# Designing a minibinder against an anti-sigma factor antagonist

The surface covered by the binder ran from an exposed strand edge of the target across a neighboring group of helices and loops, mixing acidic side chains with leucine-rich patches. The target was an anti-sigma factor antagonist from Oceanospirillales, possibly a single domain of it, and the binder had 94 residues, with a short strand and three helices.

Target sequence: MALELYLEEYHELAVITLEGALLASNADYLQNAVTLLLEDGYSRIVIDCEDLISMNSDGLAVLSDLVRELSSRESEGRLVLCNVSTRIRGLIHLSGLDQFLETVSGKNHAIDRVMH

Starting binder: GRYKINGKEQTEEEIAKGSAKRSKRFVELLMASYKGLKKDAKNSSNSPVINELLEKYAALLEKLMKGDLDDDEEYEILEEMFEISEKLKELLSQ

A model of the two together, with the target as the first chain:
């Protein structure tokens, strides 16, 4: 199953929509997209998971790396996930990543959260 | 406007190398958590139950480090590790 990434750009905010499965073959697509956004001056990232069907340990590792990267930068980065399915929330919870990774119920809520 | 982002094309070797690096980093995070729990266990009154749970956690972590697991196998291992971690936190807080 492939992964498609869709980007919406606003003034300080970017929304990345994931579609498909986040796996070893495409994990770097997400990492690279976020890195480029940070280089372009975006500091507030929303990842919309409404169409994300599955992910594995590669996906969890990318999310962990993104949280670490945003928290360690001199710029104040914010990362919020939204529309996370029950299975994927379970993976995030089981790995303990939910202690560092904020998830909210919908896209508009995520946008509001990264802006405050 | 919403638009599609194209990913960088990668060889099978590049994909495997990236996956190995990410898996190693993820396991290192879990190892650090394990070492913290083990340290807390040494500072409390010793308990055979706590030591048994730590040994089970370490064994599961070794399975993750070896790789060659499908998604369901990884999910089951992570679920068991989380349950052990929560039990350890409970016992150490008493």
């Amino acid at each position: 199953m492939a992964l498609e990434l869709y980007l919406e750009e606003y003034h300080e905010l970017a929304v990345i929509t994931l579609e498909g499965a986040l796996l070893a073959s495409n994990a770097d697509y997400l990492q690279n997209a976020v890195t480029l956004l940070l280089e372009d001056g975006y500091s507030r990232i929303v990842i919309d998971c409404e169409d994300l069907i599955s992910m594995n340990s590669d996906g969890l590792a990318v999310l962990s790396d993104l949280v670490r990267e945003l928290s360690s930068r001199e710029s104040e980065g914010r990362l919020v996930l939204c529309n996370v399915s029950t299975r994927i929330r379970g993976l995030i919870h089981l790995s303990g990543l939910d202690q560092f990774l904020e998830t909210v119920s919908g896209k508009n809520h995520a946008i509001d959260r990264v802006m405050h | 406007g919403r638009y599609k982002i194209n990913g960088k094309e990668q060889t099978e070797e590049e994909i495997a190398k990236g996956s190995a690096k990410r898996s190693k980093r993820f396991v290192e995070l879990l190892m650090a958590s394990y070492k913290g729990l083990k340290k807390d266990a040494k500072n409390s009154s010793n308990s055979p139950v706590i030591n048994e749970l730590l040994e089970k956690y370490a064994a599961l972590l070794e399975k993750l480090m070896k790789g060659d697991l499908d998604d369901d196998e990884e999910y089951e291992i992570l679920e068991e590790m989380f349950e052990i971690s929560e039990k350890l936190k409970e016992l150490l807080s008493q």

All structures and binding effects here were computed, and none was tested experimentally. Each candidate was compared with its parent, the best design up to that point. Substitutions and unlabeled residues belong to the binder; target residues are identified as such.

## 1. G18R, Y57F, E74D

Gly18 and Tyr57 had no steady contact, while Glu74 hydrogen-bonded to target Ser57. These substitutions seemed to help predicted binding, and the candidate became the parent.

Arg18 formed a salt bridge with target Asp28, and Phe57 packed on target Leu94. The shorter Asp74 lay against target Asn56 and Ser57, bonding to the latter's side chain and backbone despite the nearby negative charge of target Asp58. Any of these could have contributed.

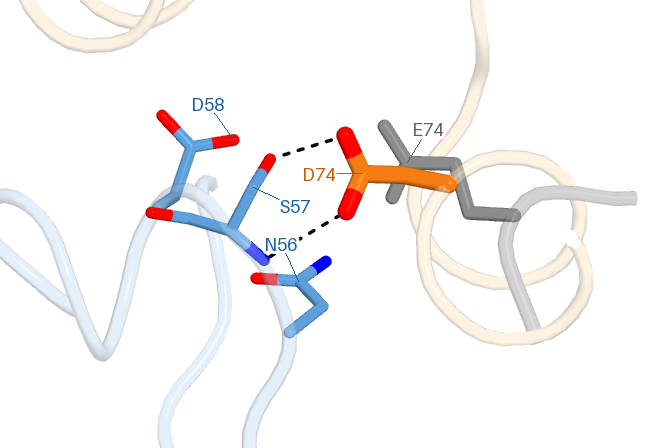
E74D beside target Asn56, Ser57 and Asp58, with the old side chain gray (overlaid on the new pose), the new one orange and target residues blue. Throughout, dashed lines are the polar contacts of just the one model drawn; the discussion ignores those that don't recur across predictions.

## 2. Y75E

Tyr75, in the third helix, rested on target Ser54. Grafting Y75E onto the parent improved its modeled grip, and the substitution was kept.

Glu75 packed on target Met55 and formed a salt bridge with target Arg87. Giving this positive side chain an acidic partner probably explained the gain.

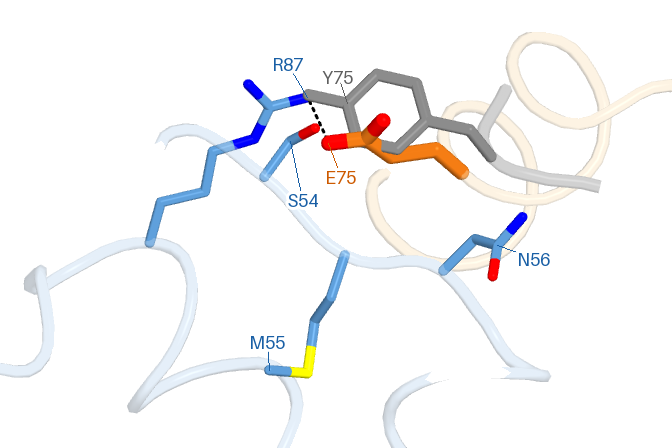
Y75E with target Ser54, Met55, Asn56 and Arg87.

## 3. K4Y, Q10R, R25K

Lys4 paired with target Glu4 and packed on target Tyr6. Gln10 grazed target Ser25, Asp28 and Tyr29, and Arg25 paired with target Asp65. The computed verdict was greatly reduced binding, so the parent stayed.

The pose shifted: Tyr4 only brushed target Leu7, Arg10 found no steady partner, and Lys25 lay against target Arg68. Lost charge pairing was a plausible cause.

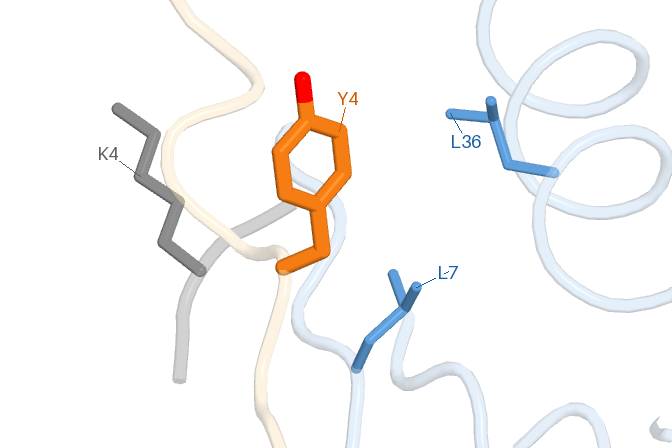
K4Y near target Leu7 and Leu36, with the old binder overlaid on the new pose.

## 4. R2K, K4S, M81E

Arg2 lay on target Tyr6, Glu8 and Thr17 and paired with target Glu19. Lys4 paired with target Glu4, and Met81 packed on target Leu94. The prediction for this set was a probable large impairment, and it was dropped.

Lys2 paired with target Glu8 instead, Ser4 lost the salt bridge, and Glu81 hardly reached the leucine. Weaker strand packing and a charge beside a hydrophobic patch may both have mattered.

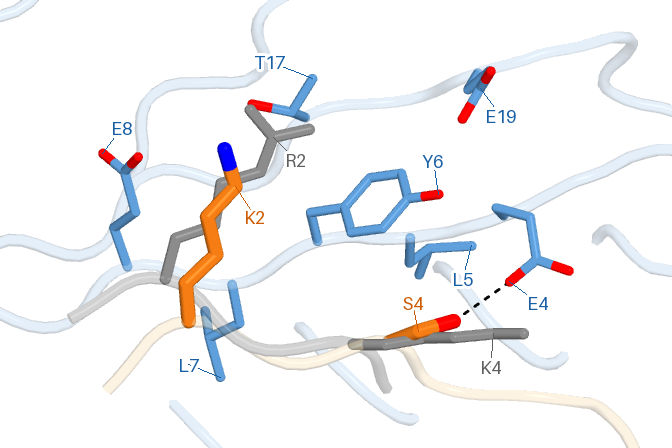
R2K and K4S with target Glu4, Tyr6, Glu8, Thr17 and Glu19.

## 5. G7P, Q10W, S33T

Gly7 and Gln10 only skimmed the region around target Tyr29, while Ser33 hydrogen-bonded to the backbone of target Leu94. Against the parent, this candidate was predicted to bind more strongly, and it took over.

Pro7 packed on target Tyr29, Trp10 covered target Asp28, Tyr29 and Asn32, and Thr33 preserved the hydrogen bond. The rings probably helped by burying surface that had been loosely covered.

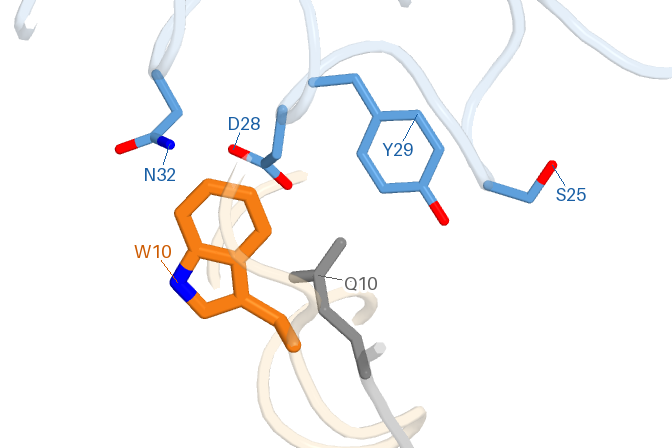
Q10W with target Ser25, Asp28, Tyr29 and Asn32.

## 6. K4H, I5L, L30F, T33A

Lys4 paired with target Glu4, and Ile5 bonded backbone to backbone with target Leu5. Leu30 packed on target Leu94 and Ser95, and Thr33 bonded to that leucine's backbone. The changes seemed to hurt modeled binding badly and were discarded.

Leu5 and Phe30 kept their predecessors' contacts. His4 traded the salt bridge for a hydrogen bond, Ala33 lacked a bonding hydroxyl, and Met81 and Phe82 left target Leu94. Those losses may have added up.

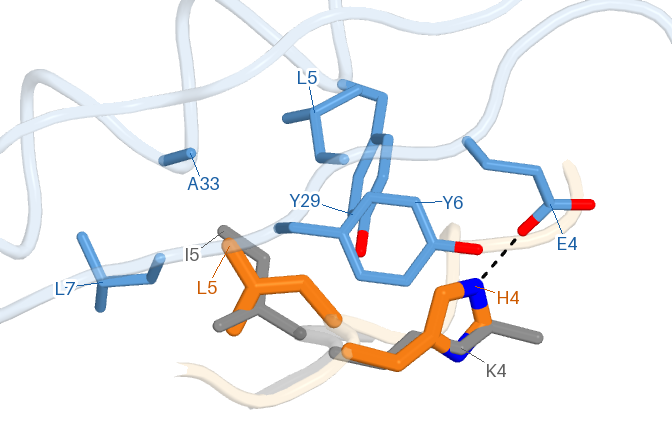
I5L and K4H with target Glu4, Leu5, Tyr6, Leu7 and Tyr29.

## 7. R18K

Arg18 packed on target Asp28 and formed a salt bridge with it. Introducing R18K left the predicted grip about the same, and the parent stayed.

Lys18 kept the packing without the salt bridge, suggesting that this charge pair was dispensable.

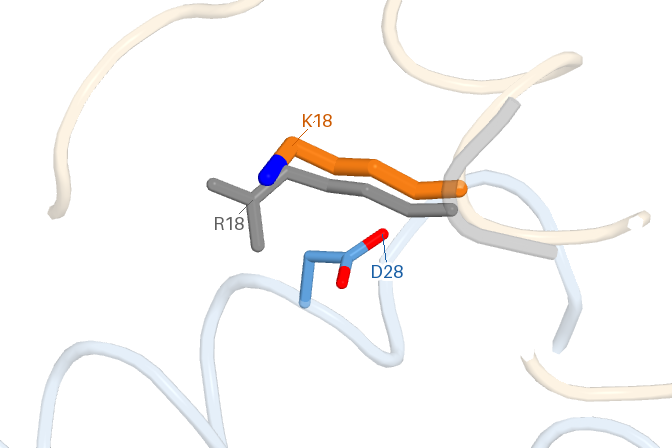
R18K beside target Asp28.

## 8. P7M, R25D, E79K, S85V

Pro7 packed on target Tyr29, Arg25 paired with target Asp65, Glu79 paired with target Arg87, and Ser85 grazed target Leu94. The modeled verdict was sharply reduced binding, and nothing was kept.

Met7 still touched the tyrosine, and Val85 packed on the leucine. However, Asp25 faced another aspartate and Lys79 had no steady contact, making the charge reversals the likeliest culprits.

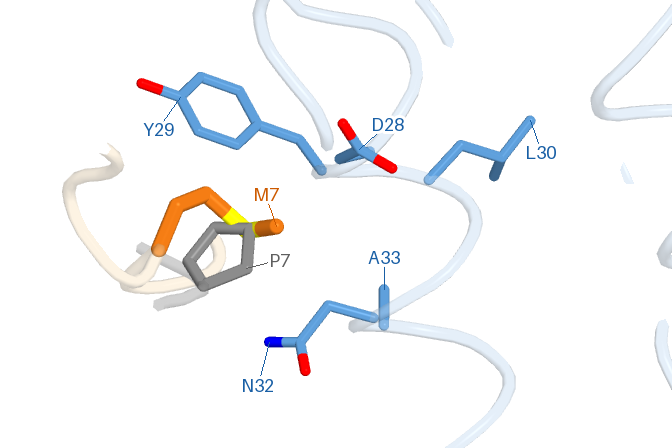
P7M with target Asp28, Tyr29, Leu30, Asn32 and Ala33.

## 9. S19L, D74Q, E75L

Ser19 hydrogen-bonded to target Asp58, Asp74 bonded to target Ser57, and Glu75 paired with target Arg87. The computed effect was a probable severe impairment, so the parent remained.

No reliable pose emerged from which to read new contacts. Leucines cannot make the polar side-chain bonds of serine or glutamate, which may have contributed.

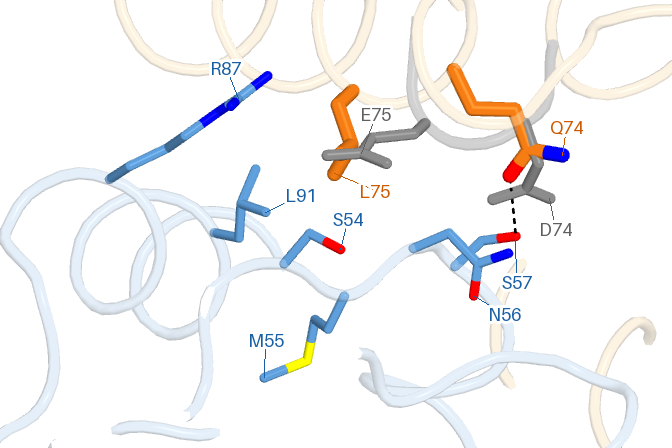
E75L and D74Q with target Ser54, Met55, Asn56, Ser57 and Arg87.

## 10. K4N, R18L, F26L

Lys4 and Arg18 paired with target Glu4 and Asp28, respectively, while Phe26 packed on target Ser57, Leu60, Ala61 and Ser95. The candidate was predicted to bind more weakly than the parent and was set aside.

Asn4 and Leu18 made no steady contacts, and Leu26 kept its packing except on target Ser95. The pose shifted and Tyr3 lost its backbone bond to target Leu7, so disturbed strand pairing may have been responsible.

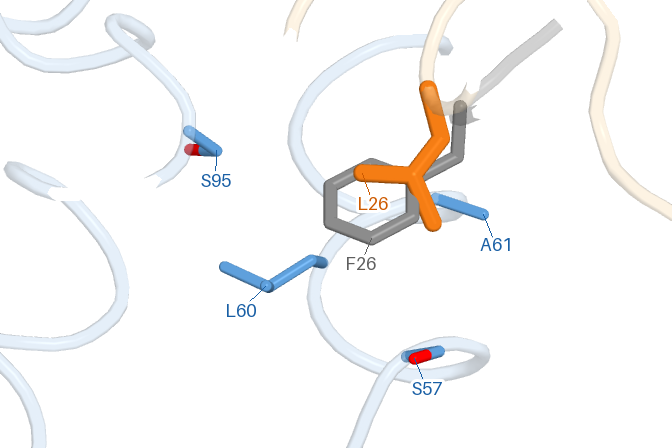
F26L with target Ser57, Leu60, Ala61 and Ser95.

## 11. I5L

Ile5 bonded to the backbone of target Leu5 and packed on target Leu5 and Leu7. Alone, I5L seemed not to matter for predicted binding, and it was not retained.

Leu5 preserved these contacts and also reached target Tyr29. Either hydrophobic isomer apparently fitted, which made I5L an unlikely sole cause of the loss in candidate 6.

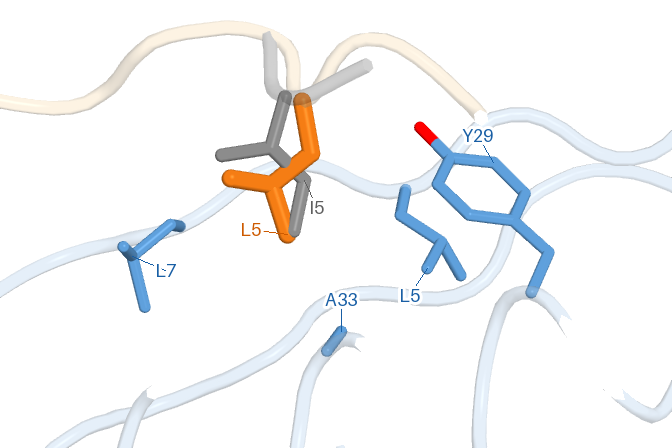
I5L with target Leu5, Leu7, Tyr29 and Ala33.

## 12. Y3F, R25H, L78P

Tyr3 contacted target Leu7 and hydrogen-bonded to target Glu9. Arg25 paired with target Asp65, and Leu78 packed on target Asn56 and Ser57. Adding these substitutions greatly loosened the modeled grip, and they were dropped.

Phe3 held target Leu7 but lost Glu9, and His25 bonded to target Ser64 and Arg68 instead of Asp65. Pro78 only brushed target Leu91 and Leu94; lacking a backbone NH, it may also have strained the third helix.

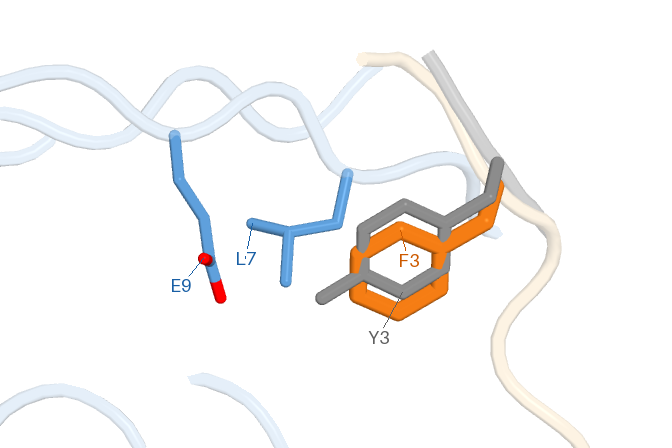
Y3F with target Leu7 and Glu9.

## 13. R18L, R22A, D71S

Arg18 paired with target Asp28. Arg22 paired with target Asp28 and Asp58 and packed on target Ala61 and Val62. Asp71 hydrogen-bonded to target Asn56 and the backbone of target Ala24. The predicted verdict was much reduced binding, leaving the parent in place.

The binder could not be positioned with confidence. Stripping positive charge from opposite the target's aspartates was a plausible cause, though D71S could have contributed.

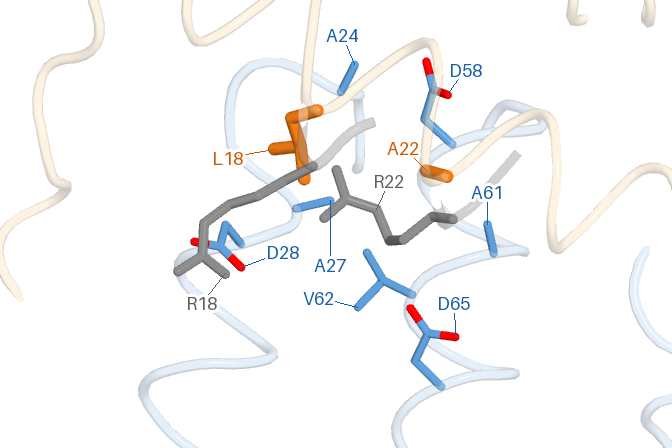
R22A and R18L with target Ala27, Asp28, Asp58, Ala61 and Val62.

## 14. R25K, F26V, E52A, F82Y

Arg25 paired with target Asp65, and Phe26 packed on target Ser57, Leu60, Ala61 and Ser95. Glu52 had no steady contact, and Phe82 lay on target Gly90 and Leu94. Modeling indicated a probable improvement, and this candidate became the parent.

Lys25 and Tyr82 kept the old contacts, Ala52 made none, and Val26 gave up only target Ser95. Leu29 now packed on that serine, and Arg22 on target Asp58. The smaller valine may have let the first helix settle, but the contacts did not clearly explain the gain.

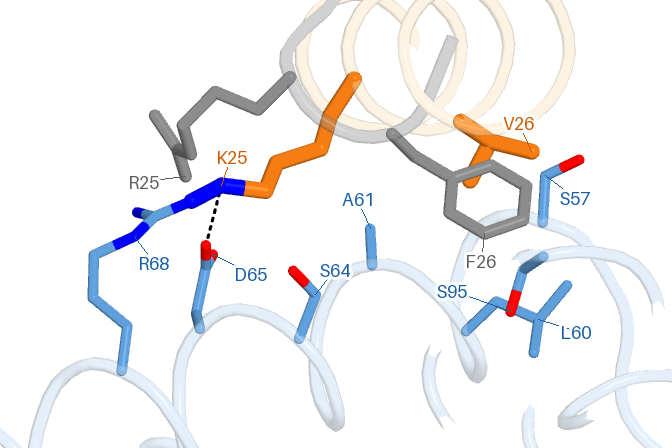
F26V and R25K with target Ser57, Leu60, Ala61, Asp65 and Ser95.

## 15. E14F, R22Q, L29M

Glu14 had no steady contact. Arg22 paired with target Asp28 and Asp58 amid extensive packing, and Leu29 lay on target Ser95 and Leu97. Predicted binding was far weaker than the parent's, and the set was rejected.

Phe14 grazed target Asp28 and Asn32, and Met29 touched target Ser64 and Ser95. Gln22 retained only packing on target Ala61, and Ser19 lost its bond to target Asp58. Leaving that aspartate without these partners was probably costly.

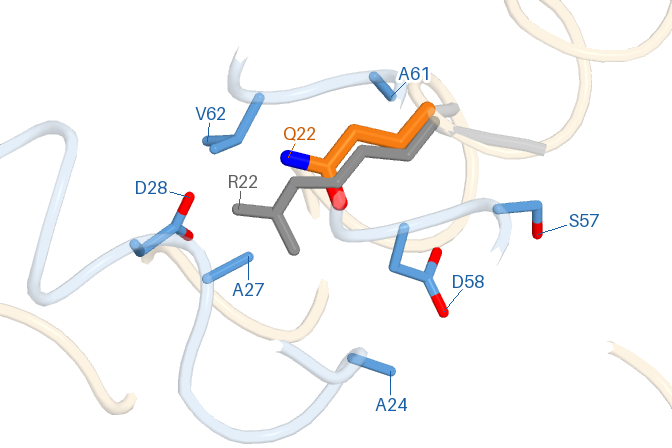
R22Q with target Ala27, Asp28, Asp58, Ala61 and Val62.

## 16. L29V, E75D, E79L

Leu29 packed on target Ser95 and Leu97. Glu75 and Glu79 both paired with target Arg87, and Glu75 also contacted target Ser54 and Met55. These substitutions seemed to hurt computed binding greatly, so the parent stayed.

Val29 reached only the serine, Asp75 kept only its salt bridge, and Leu79 scarcely touched target Arg87 and Leu91. Shorter reach and the missing charge probably thinned the interface.

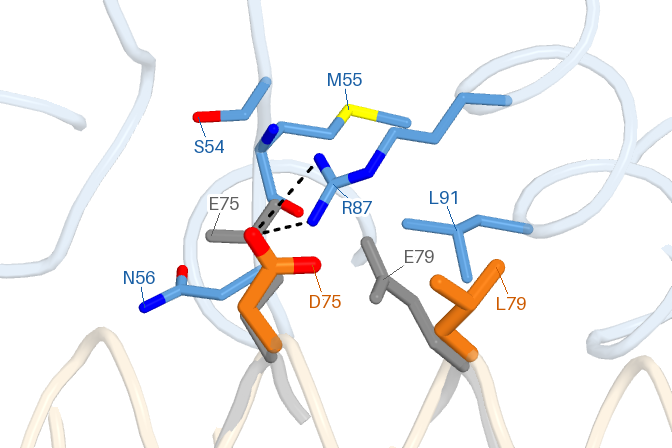
E75D and E79L with target Ser54, Met55, Arg87 and Leu91.

## 17. L29M

Leu29, in the first helix, packed on target Ser95 and Leu97. Grafting in L29M alone left the expected grip essentially unchanged, and leucine was retained.

Met29 exchanged target Leu97 for Ser64, apparently an even trade. This pointed to the other substitutions as the source of the loss in candidate 15.

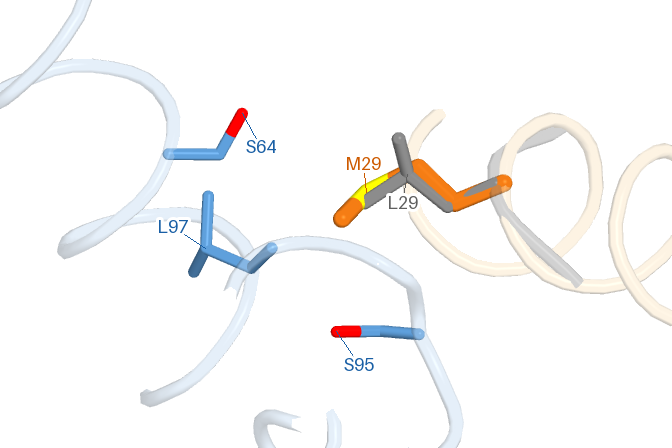
L29M with target Ser64, Ser95 and Leu97.

## 18. G1H, R18N, S85V, E86R

Arg18 paired with target Asp28. Gly1 grazed target Leu7 and Glu8, Ser85 grazed target Leu94, and Glu86 grazed target His93. The modeled verdict was roughly unchanged binding, and the parent stood.

Asn18 packed on and hydrogen-bonded to the aspartate, again suggesting that charge was optional there. His1, Val85 and Arg86 made little or no contact. Lys25 lost its salt bridge to target Asp65 with no evident net cost.

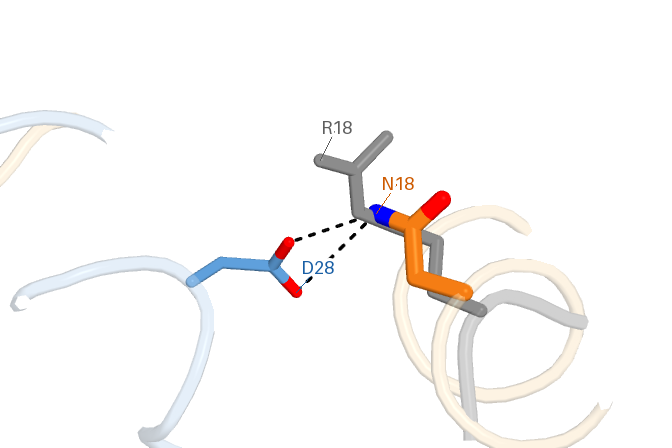
R18N beside target Asp28.

## 19. R22Q

Arg22 formed salt bridges with target Asp28 and Asp58 and packed on target Ala27, Asp58, Ala61 and Val62. On its own, R22Q was computed to be a probable large impairment, and it was rejected.

Gln22 hydrogen-bonded to target Asp28 and touched target Ala61, but lost the salt bridges and the remaining packing. Arginine's charge and length apparently suited this site, and their loss could account for candidate 15.

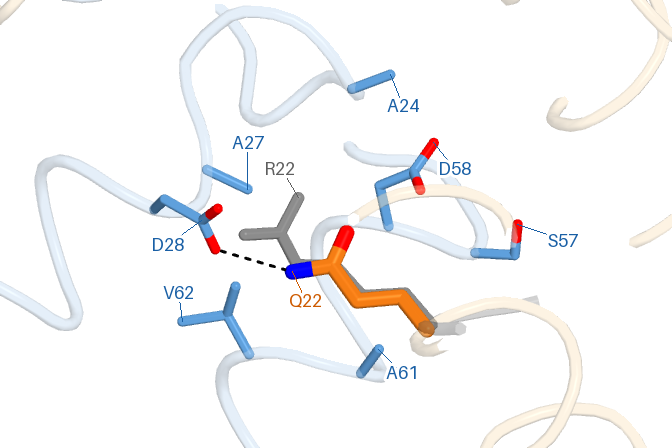
R22Q with target Ala24, Ala27, Asp28, Asp58, Ala61 and Val62.

## What the target wanted from a binder

Candidate 14 was the best design overall, with a confidently modeled interface and far better predicted binding than the start. It carried G7P, Q10W, G18R, R25K, F26V, S33T, E52A, Y57F, E74D, Y75E and F82Y.

Final binder: GRYKINPKEWTEEEIAKRSAKRSKKVVELLMATYKGLKKDAKNSSNSPVINALLEKFAALLEKLMKGDLDDDEDEEILEEMYEISEKLKELLSQ

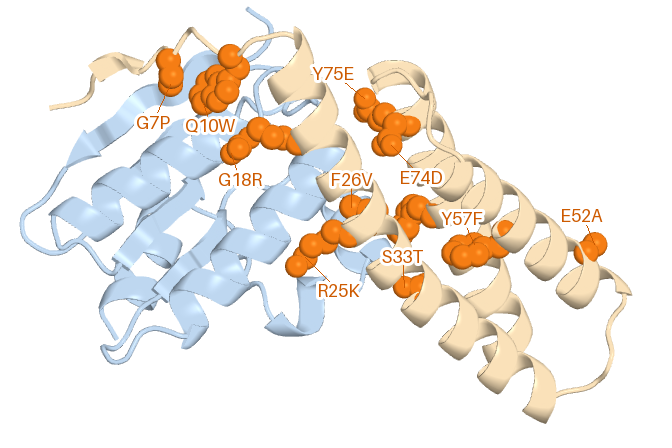
The final complex, with the target pale blue, the binder pale orange and side chains that differ from the start as orange spheres.

Single substitutions gave the clearest lessons. The predictions favored arginine at position 22, between target Asp28 and Asp58, and glutamate at 75, facing target Arg87. They tolerated isoleucine or leucine at 5, leucine or methionine at 29, and arginine or lysine at 18.

Grouped substitutions gave less certain guidance. The favored designs paired Tyr3 and Ile5 with the target's strand edge and kept Lys4 opposite target Glu4. They covered target Tyr29 with Pro7 and Trp10, set Val26 against target Leu60 and Ala61, and surrounded target Leu94 with Leu30, Phe57, Met81 and Tyr82. Ser19, Thr33, Asp71 and Asp74 supplied hydrogen bonds, while a basic residue at 25 and Glu79 complemented target Asp65 and Arg87.

Above all, the predictions argued against removing Arg22. More tentatively, they disfavored replacing Lys4, reversing the charges at 25 and 79, swapping polar bonding side chains for hydrophobic ones, placing a charge against target Leu94, and putting proline in the third helix.